The surface this binder covers belongs to an N-acetyltransferase domain-containing protein from Actinomycetota. It takes in the end of a helix, several strand residues and nearby loops, and it mixes hydrophobic side chains with arginines and a glutamate.

Here is the target: MILYRLATAPDTPQVASLLEEIMSHHGVAPPERERLHITISTILDSRDHLLLVAEEGDRLIGMCALVFSQSTWSAAPACELQDVLVTESQRRSDVGRNLVEAAEEIARTRGCSRLYLLAEHWNLDAHSFYRSLGLAEKTCLYFERDLRPGLPQEGRDL

And here is our starting design, a three-helix minibinder of 63 residues: MKTKEELRKEIAEAVKRLYKRGIITEEQALEMIEDLKDSNNPDVKIAREALKEAYAEIQEENK

In silico complex, binder last:
């Protein structure tokens, strides 16, 4: 039986392991484990973040991050989904669908006017998945500047 | 156009669904109320009132 729930502090090591797994799958070097633990702990203490996890037995098999912000254009809060991920063994299950659906309900409880996410242009499987959930596809250009010149860029996918 | 009352009811039902599915605990519902206490945004205030309503119903059912 798969349980969906909000993450708490004891989940930090397994959340870190999920993030390391997906970064390695994408060929991205993860941060050091201790830095990742500090970041996850900071997120868990933030009123502007929630982490949702899927658990089977005592193992986390999926997760997503909800980030809440204020939107000036809608004059309402908005929710961004980040790090929607499912372990390889569960890729053809309903775990991803159930995570996104639960995240939408959580966003409603915060009064959010919209829920959105970013998927890279090359990730056609993600595009098909989110369309199947009824999310409207929109195209935007993403611009960034590196504010840490001279340091390696790690764990950054869009 | 949704009324404030319709939106509040929808949010309260969402909170109750999350609780019944075990996605949030009673304690986490209380934390969600606290997380929204300082906002002047009217949609957030409606959400907070809906959370309080659902939380009270969850407490009553757990007696």
């Amino acid at each position: 039986m798969i349980l969906y729930r909000l993450a708490t502090a004891p989940d930090t090591p397994q959340v870190a392991s999920l993030l390391e797994e997906i970064m390695s799958h994408h060929g991205v070097a993860p941060p050091e484990r201790e830095r990742l633990h500090i970041t996850i702990s900071t997120i868990l203490d933030s009123r502007d973040h929630l982490l949702l996890v899927a658990e089977e037995g005592d193992r986390l098999i999926g997760m997503c991050a909800l980030v809440f912000s204020q939107s000036t254009w809608s004059a309402a809060p908005a929710c961004e989904l980040q790090d929607v991920l499912v372990t390889e063994s569960q890729r053809r299950s309903d775990v991803g669908r159930n995570l996104v659906e639960a995240a939408e309900e959580i966003a409603r409880t915060r009064g959010c006017s919209r829920l959105y996410l970013l998927a890279e242009h090359w990730n056609l499987d993600a595009h098909s998945f989110y369309r199947s959930l009824g999310l409207a596809e929109k195209t935007c250009l993403y611009f960034e500047r590196d504010l840490r010149p001279g340091l390696p860029q790690e764990g950054r996918d869009l | 156009m949704k009324t404030k009352e319709e939106l509040r009811k929808e949010i309260a039902e969402a909170v109750k669904r999350l609780y019944k599915r075990g996605i949030i605990t009673e304690e986490q519902a209380l934390e969600m109320i606290e997380d929204l206490k300082d906002s002047n945004n009217p949609d957030v205030k409606i959400a907070r009132e809906a959370l309080k309503e659902a939380y009270a119903e969850i407490q009553e059912e757990n007696k």

Every structure and binding effect we discuss is a model's prediction, and none comes from experiment. All edits are to the binder, and each mutant is compared with the current lead, initially the starting design.

## Positions 18 and 36

We change leucine 18 to phenylalanine and leucine 36 to tyrosine. The first leucine rests against the target's Glu105 and Ile106, the second against its Arg110. Predicted affinity falls sharply, and the mutant cannot be placed with confidence. Aromatic rings may be too bulky at one or both sites.

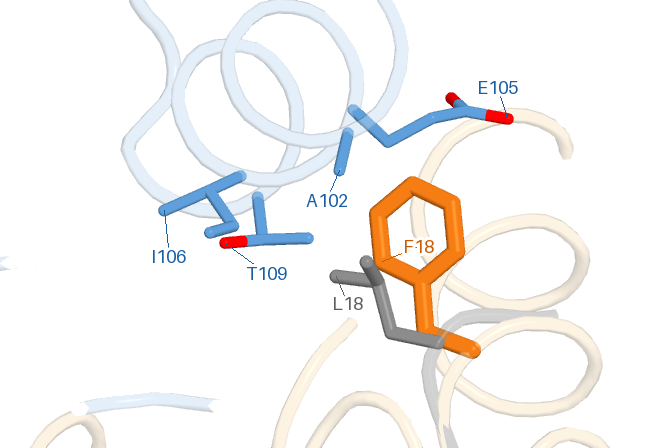
Leucine 18 to phenylalanine, overlaid on the earlier pose, with the old side chain gray, the new one orange, and target Ala102, Glu105, Ile106 and Thr109 blue. The close-ups each come from a single predicted structure, whose polar contacts are dashed; only those that persist from model to model count as bonds in the text.

## Positions 36 and 47

Now take leucine 36 to methionine and alanine 47 to serine, where both original residues contact the target's Arg110. Predicted binding is weaker. Methionine keeps that contact, while serine trades it for a hydrogen bond to the backbone of target Gly111, which may not repay the cost of removing water from a hydroxyl.

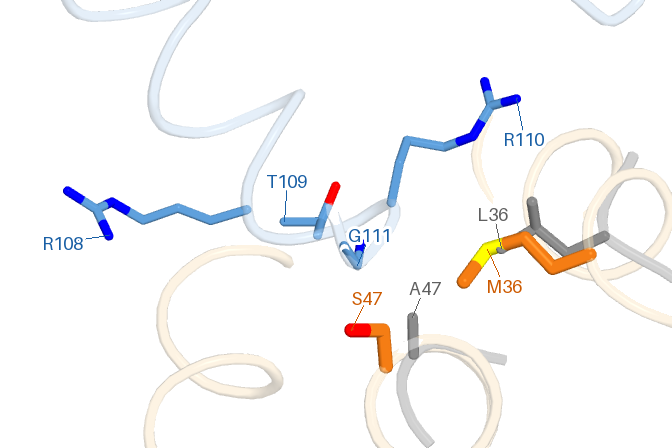
Alanine 47 to serine and leucine 36 to methionine, beside target Arg110 and Gly111.

## Positions 11 and 50

This mutant takes isoleucine 11 to valine and alanine 50 to glycine. The isoleucine leans on the target's Thr109; the alanine has no lasting target contact. Predicted affinity rises, and both edits enter the current lead. Valine still meets Thr109, and glycine makes no steady contact, so the contacts leave the gain unexplained.

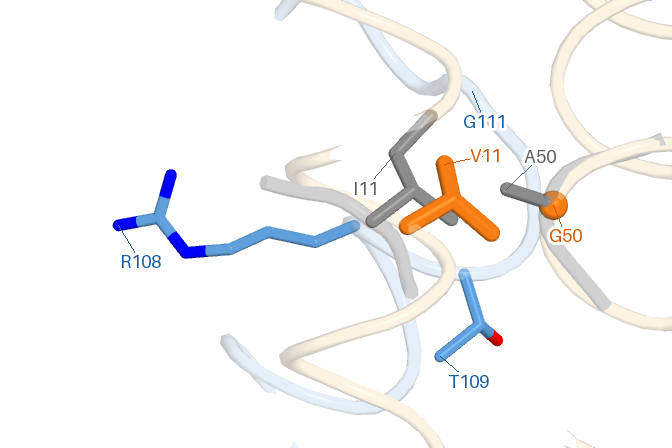
Isoleucine 11 to valine and alanine 50 to glycine, with target Arg108, Thr109 and Gly111.

## Positions 17 and 18

Next come arginine 17 to methionine and leucine 18 to phenylalanine. The arginine forms a salt bridge with target Glu105, which the leucine touches along with Ile106. Predicted binding is much weaker, with no reliable bound arrangement. Methionine cannot supply the charge, and phenylalanine 18 now looks suspect in two different pairings.

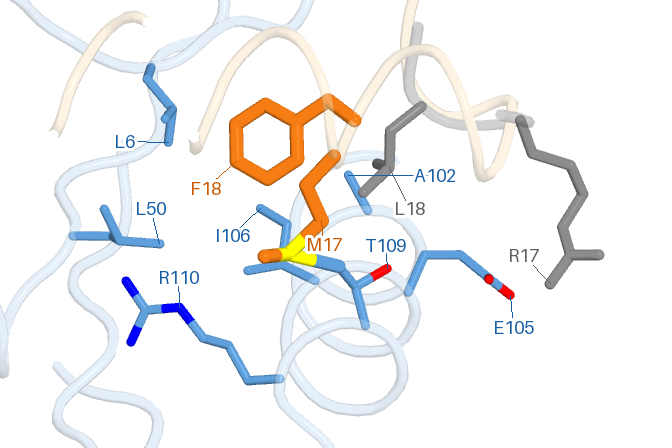
Arginine 17 to methionine and leucine 18 to phenylalanine, near target Glu105 and Ile106.

## Positions 18 and 47

Consider leucine 18 to methionine, at the target's Glu105 and Ile106, with alanine 47 to glutamine, at its Arg110. Predicted affinity decreases greatly, and the binder's placement becomes uncertain. Perhaps leucine's particular shape matters, or glutamine fits poorly; we cannot separate the two.

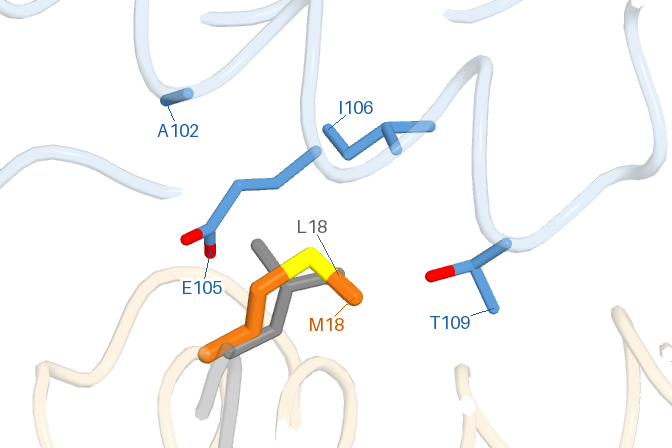
Leucine 18 to methionine, with target Glu105, Ile106 and Thr109.

## Positions 23 and 36

Here we have isoleucine 23 to valine and leucine 36 to phenylalanine. The isoleucine, in a loop, lies against target Tyr4 and shares a backbone hydrogen bond with target Leu6; the leucine meets target Arg110. Predicted affinity falls steeply.

Those contacts survive, and new backbone hydrogen bonds reach the target's Tyr4 and Arg47, but binder Asp38 loses its salt bridge to Arg47. The larger ring may displace the loop that follows it.

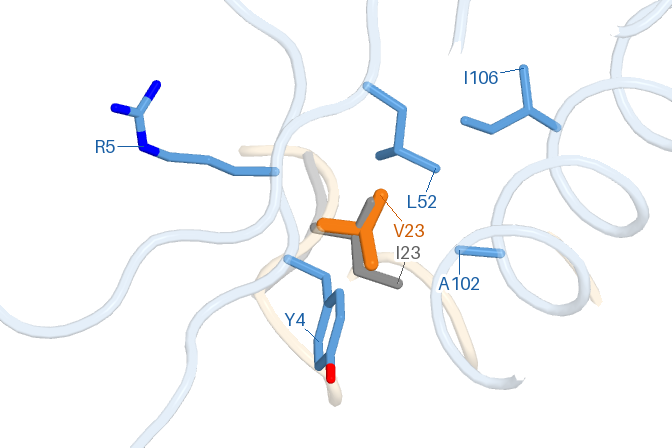
Isoleucine 23 to valine, beside target Tyr4 and Arg5.

## Positions 38 and 47

What about aspartate 38 to phenylalanine with alanine 47 to glycine? The aspartate pairs with the target's Arg47, and the alanine touches its Arg110. Predicted binding is far weaker. Phenylalanine only grazes Arg47 and glycine holds no stable contact, so losing the charge pair, the methyl group or both is the likely cause.

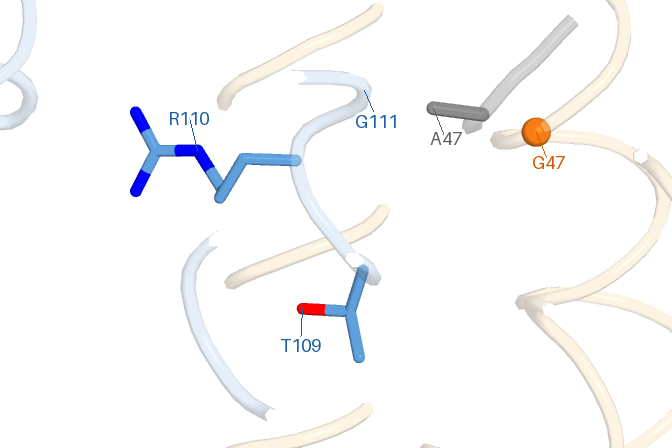
Alanine 47 to glycine, with target Thr109, Arg110 and Gly111.

## Positions 28 and 47

We turn to glutamine 28 to valine and alanine 47 to histidine, replacing residues that sit against the target's Leu6 and Arg110 respectively. Predicted affinity decreases sharply, and no dependable pose emerges. Valine may lack glutamine's reach, or histidine may crowd the end of the target helix.

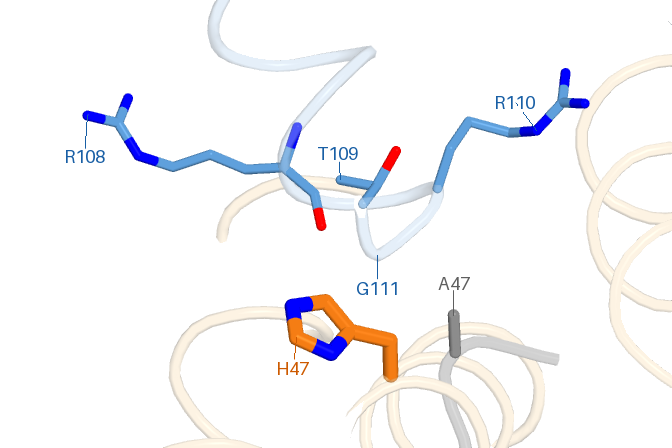
Alanine 47 to histidine, near target Arg108 through Gly111.

## Positions 47 and 51

Within the third helix, we change alanine 47 to asparagine and leucine 51 to isoleucine. The alanine contacts target Arg110, while the leucine just brushes target Thr109. Predicted binding is much weaker.

Isoleucine remains marginal. Asparagine leaves Arg110, hydrogen bonds to the backbone of target Arg108 and Thr109, and presses against Thr109 and Gly111. As with serine, the new bonds may not compensate for burying a polar group.

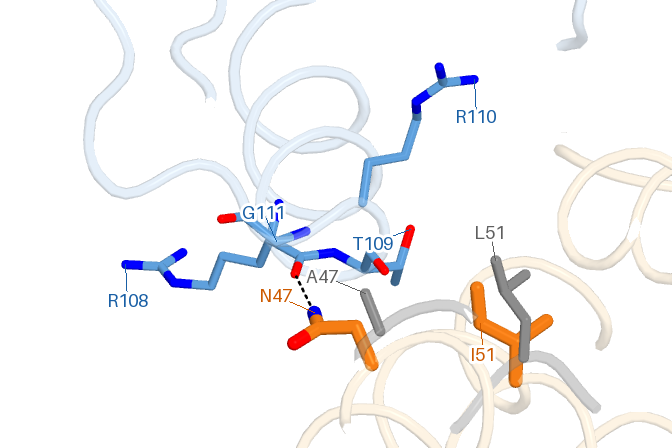
Alanine 47 to asparagine and leucine 51 to isoleucine, with target Arg108 through Gly111.

## Positions 11 and 41

This mutant returns valine 11 to isoleucine and changes asparagine 41 to glycine. The valine touches target Thr109; the asparagine hydrogen bonds to the target's Gln70 and the backbone of its Ala75. Predicted affinity falls a long way, leaving no trustworthy pose. Since the starting design accommodates isoleucine, suspicion rests more on glycine, which removes a side chain and may loosen the loop.

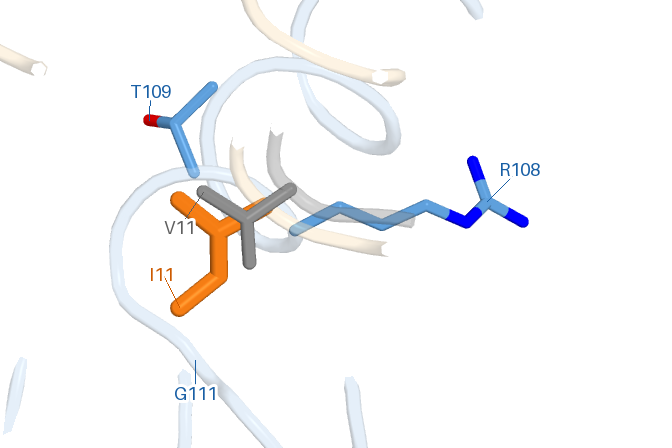
Valine 11 to isoleucine, beside target Arg108 and Thr109.

## Positions 43 and 44

Now we pair aspartate 43 to tyrosine with valine 44 to arginine. The aspartate skims the target's Ala75, Ala76, Pro77 and Gly111, and the valine sits on Pro77. Predicted affinity decreases. Tyrosine settles against both alanines and arginine keeps the proline contact, but binder Asp38 loses its salt bridge to target Arg47, which may outweigh the added packing.

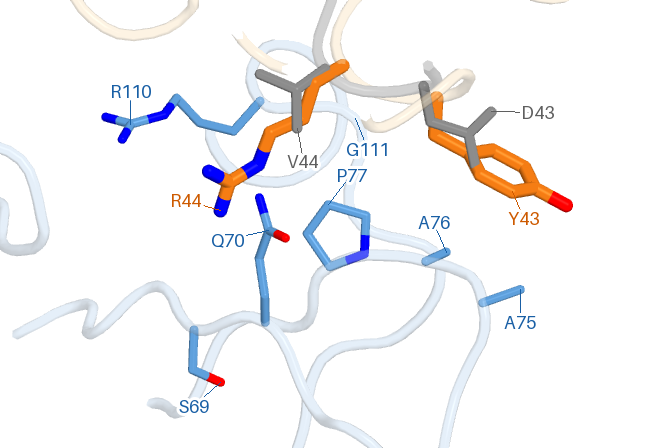
Aspartate 43 to tyrosine and valine 44 to arginine, with target Ala75, Ala76 and Pro77.

## Positions 11 and 21

In the first helix, take valine 11 to phenylalanine and arginine 21 to lysine. The valine rests on target Thr109, and the arginine scarcely reaches target Glu105. Predicted binding is far weaker.

Lysine gains a salt bridge to Glu105, but phenylalanine lies against target Arg108 and Gly111, and binder Met32 shifts from the target's Thr109 to its Arg110. The ring seems to disturb the fit around Thr109.

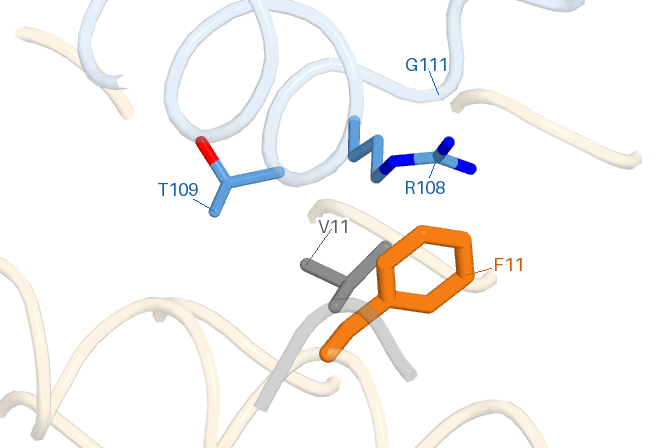
Valine 11 to phenylalanine, with target Arg108, Thr109 and Gly111.

## Positions 22 and 28

Our next edits are glycine 22 to tryptophan and glutamine 28 to tyrosine. The glycine lightly touches the target's Tyr4 and Arg5, and the glutamine meets its Leu6. Predicted affinity decreases greatly.

The new residues make much the same contacts, yet binder Ile24 loses target Leu6, and binder Val11 and Met32 lose target Thr109. Added bulk, or reduced loop flexibility, may reseat the binder.

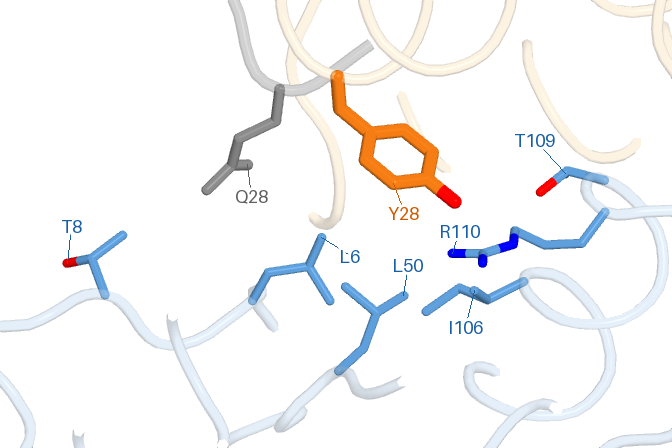
Glutamine 28 to tyrosine, near target Leu6, Thr8 and Leu50.

## Positions 32 and 41

Consider methionine 32 to phenylalanine and asparagine 41 to leucine. The methionine, on the second helix, contacts target Thr109, while the asparagine hydrogen bonds to target Gln70 and Ala75. Predicted binding is stronger, and the current lead takes both edits.

Phenylalanine reaches the target's Leu6, Leu50 and Ile106, and leucine lies against Gln70 without the hydrogen bonds. Covering that hydrophobic cluster with a ring plausibly helps, although neither edit is tested alone.

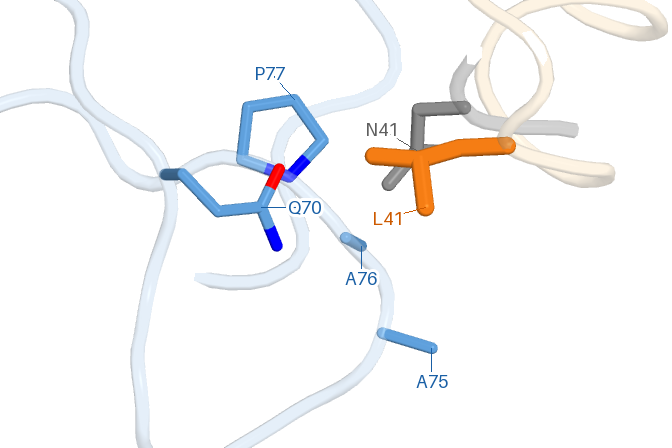
Asparagine 41 to leucine, beside target Gln70 and Ala75.

## Positions 32 and 51

We now change phenylalanine 32 to isoleucine and leucine 51 to phenylalanine. The existing ring covers the hydrophobic cluster, while the leucine hardly touches target Thr109. Predicted affinity falls sharply.

Binder Phe51 does engage Thr109, but Ile32 only grazes target Leu6 and Arg110, and binder Asp35 loses a salt bridge to Arg110. Isoleucine is probably too short to cover the cluster.

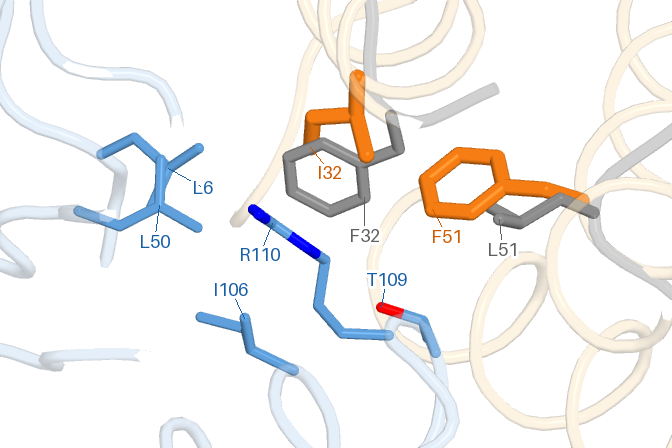
Phenylalanine 32 to isoleucine and leucine 51 to phenylalanine, with target Leu6, Leu50, Ile106 and Thr109.

## Positions 15 and 23

Here the edits are valine 15 to alanine, at the target's Thr109, and isoleucine 23 to valine, at its Tyr4 and Leu6. Predicted affinity is essentially unchanged, so the current lead stays.

Binder Val23 preserves the loop contacts, and Ala15 nearly loses Thr109, perhaps offset by binder Ala14 meeting target Arg108. This tolerance suggests that phenylalanine 36 was the costlier partner when valine 23 appeared earlier.

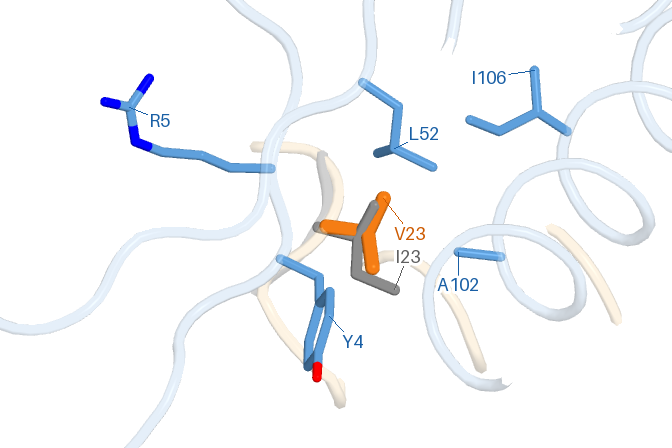
Isoleucine 23 to valine, with target Tyr4, Arg5 and Leu52.

## What this target wants

The best design carries isoleucine 11 to valine, methionine 32 to phenylalanine, asparagine 41 to leucine and alanine 50 to glycine. Its predicted binding is far stronger than the starting design's, with a confidently modelled interface.

Here is its sequence: MKTKEELRKEVAEAVKRLYKRGIITEEQALEFIEDLKDSNLPDVKIAREGLKEAYAEIQEENK

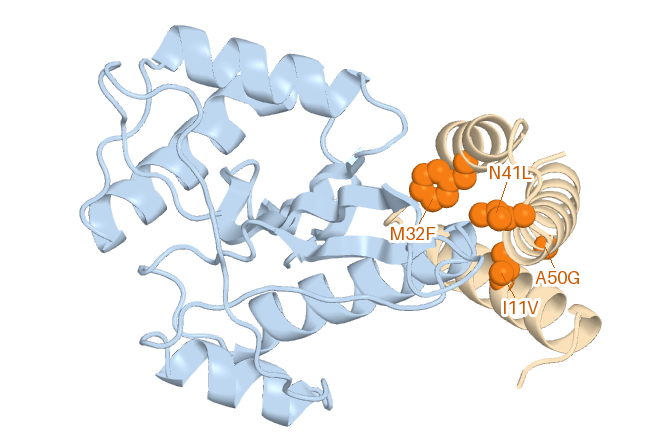
The final complex, with the target pale blue, the binder pale orange and side chains that differ from the start as orange spheres.

The predictions favor compact aliphatic side chains along the target helix: binder Val11 and Val15 against Thr109, and Leu18 against Glu105 and Ile106. They favor an aromatic ring at binder position 32 over target Leu6, Leu50 and Ile106, with binder Ile24 and Gln28 also covering Leu6. Binder Ile23 supplies a backbone hydrogen bond, while Leu36, Leu41 and Val44 offer nonpolar surface to target Arg110, Gln70 and Pro77. The preferred charge pairs join binder Arg17, Asp35 and Asp38 to target Glu105, Arg110 and Arg47, respectively.

Because the edits come in pairs, individual cautions remain tentative. Still, the predictions favor keeping alanine at binder position 47 and leucine at 18, avoiding aromatic bulk at 11, 22, 28 and 36, and preserving the existing salt bridges even when an edit offers new contacts.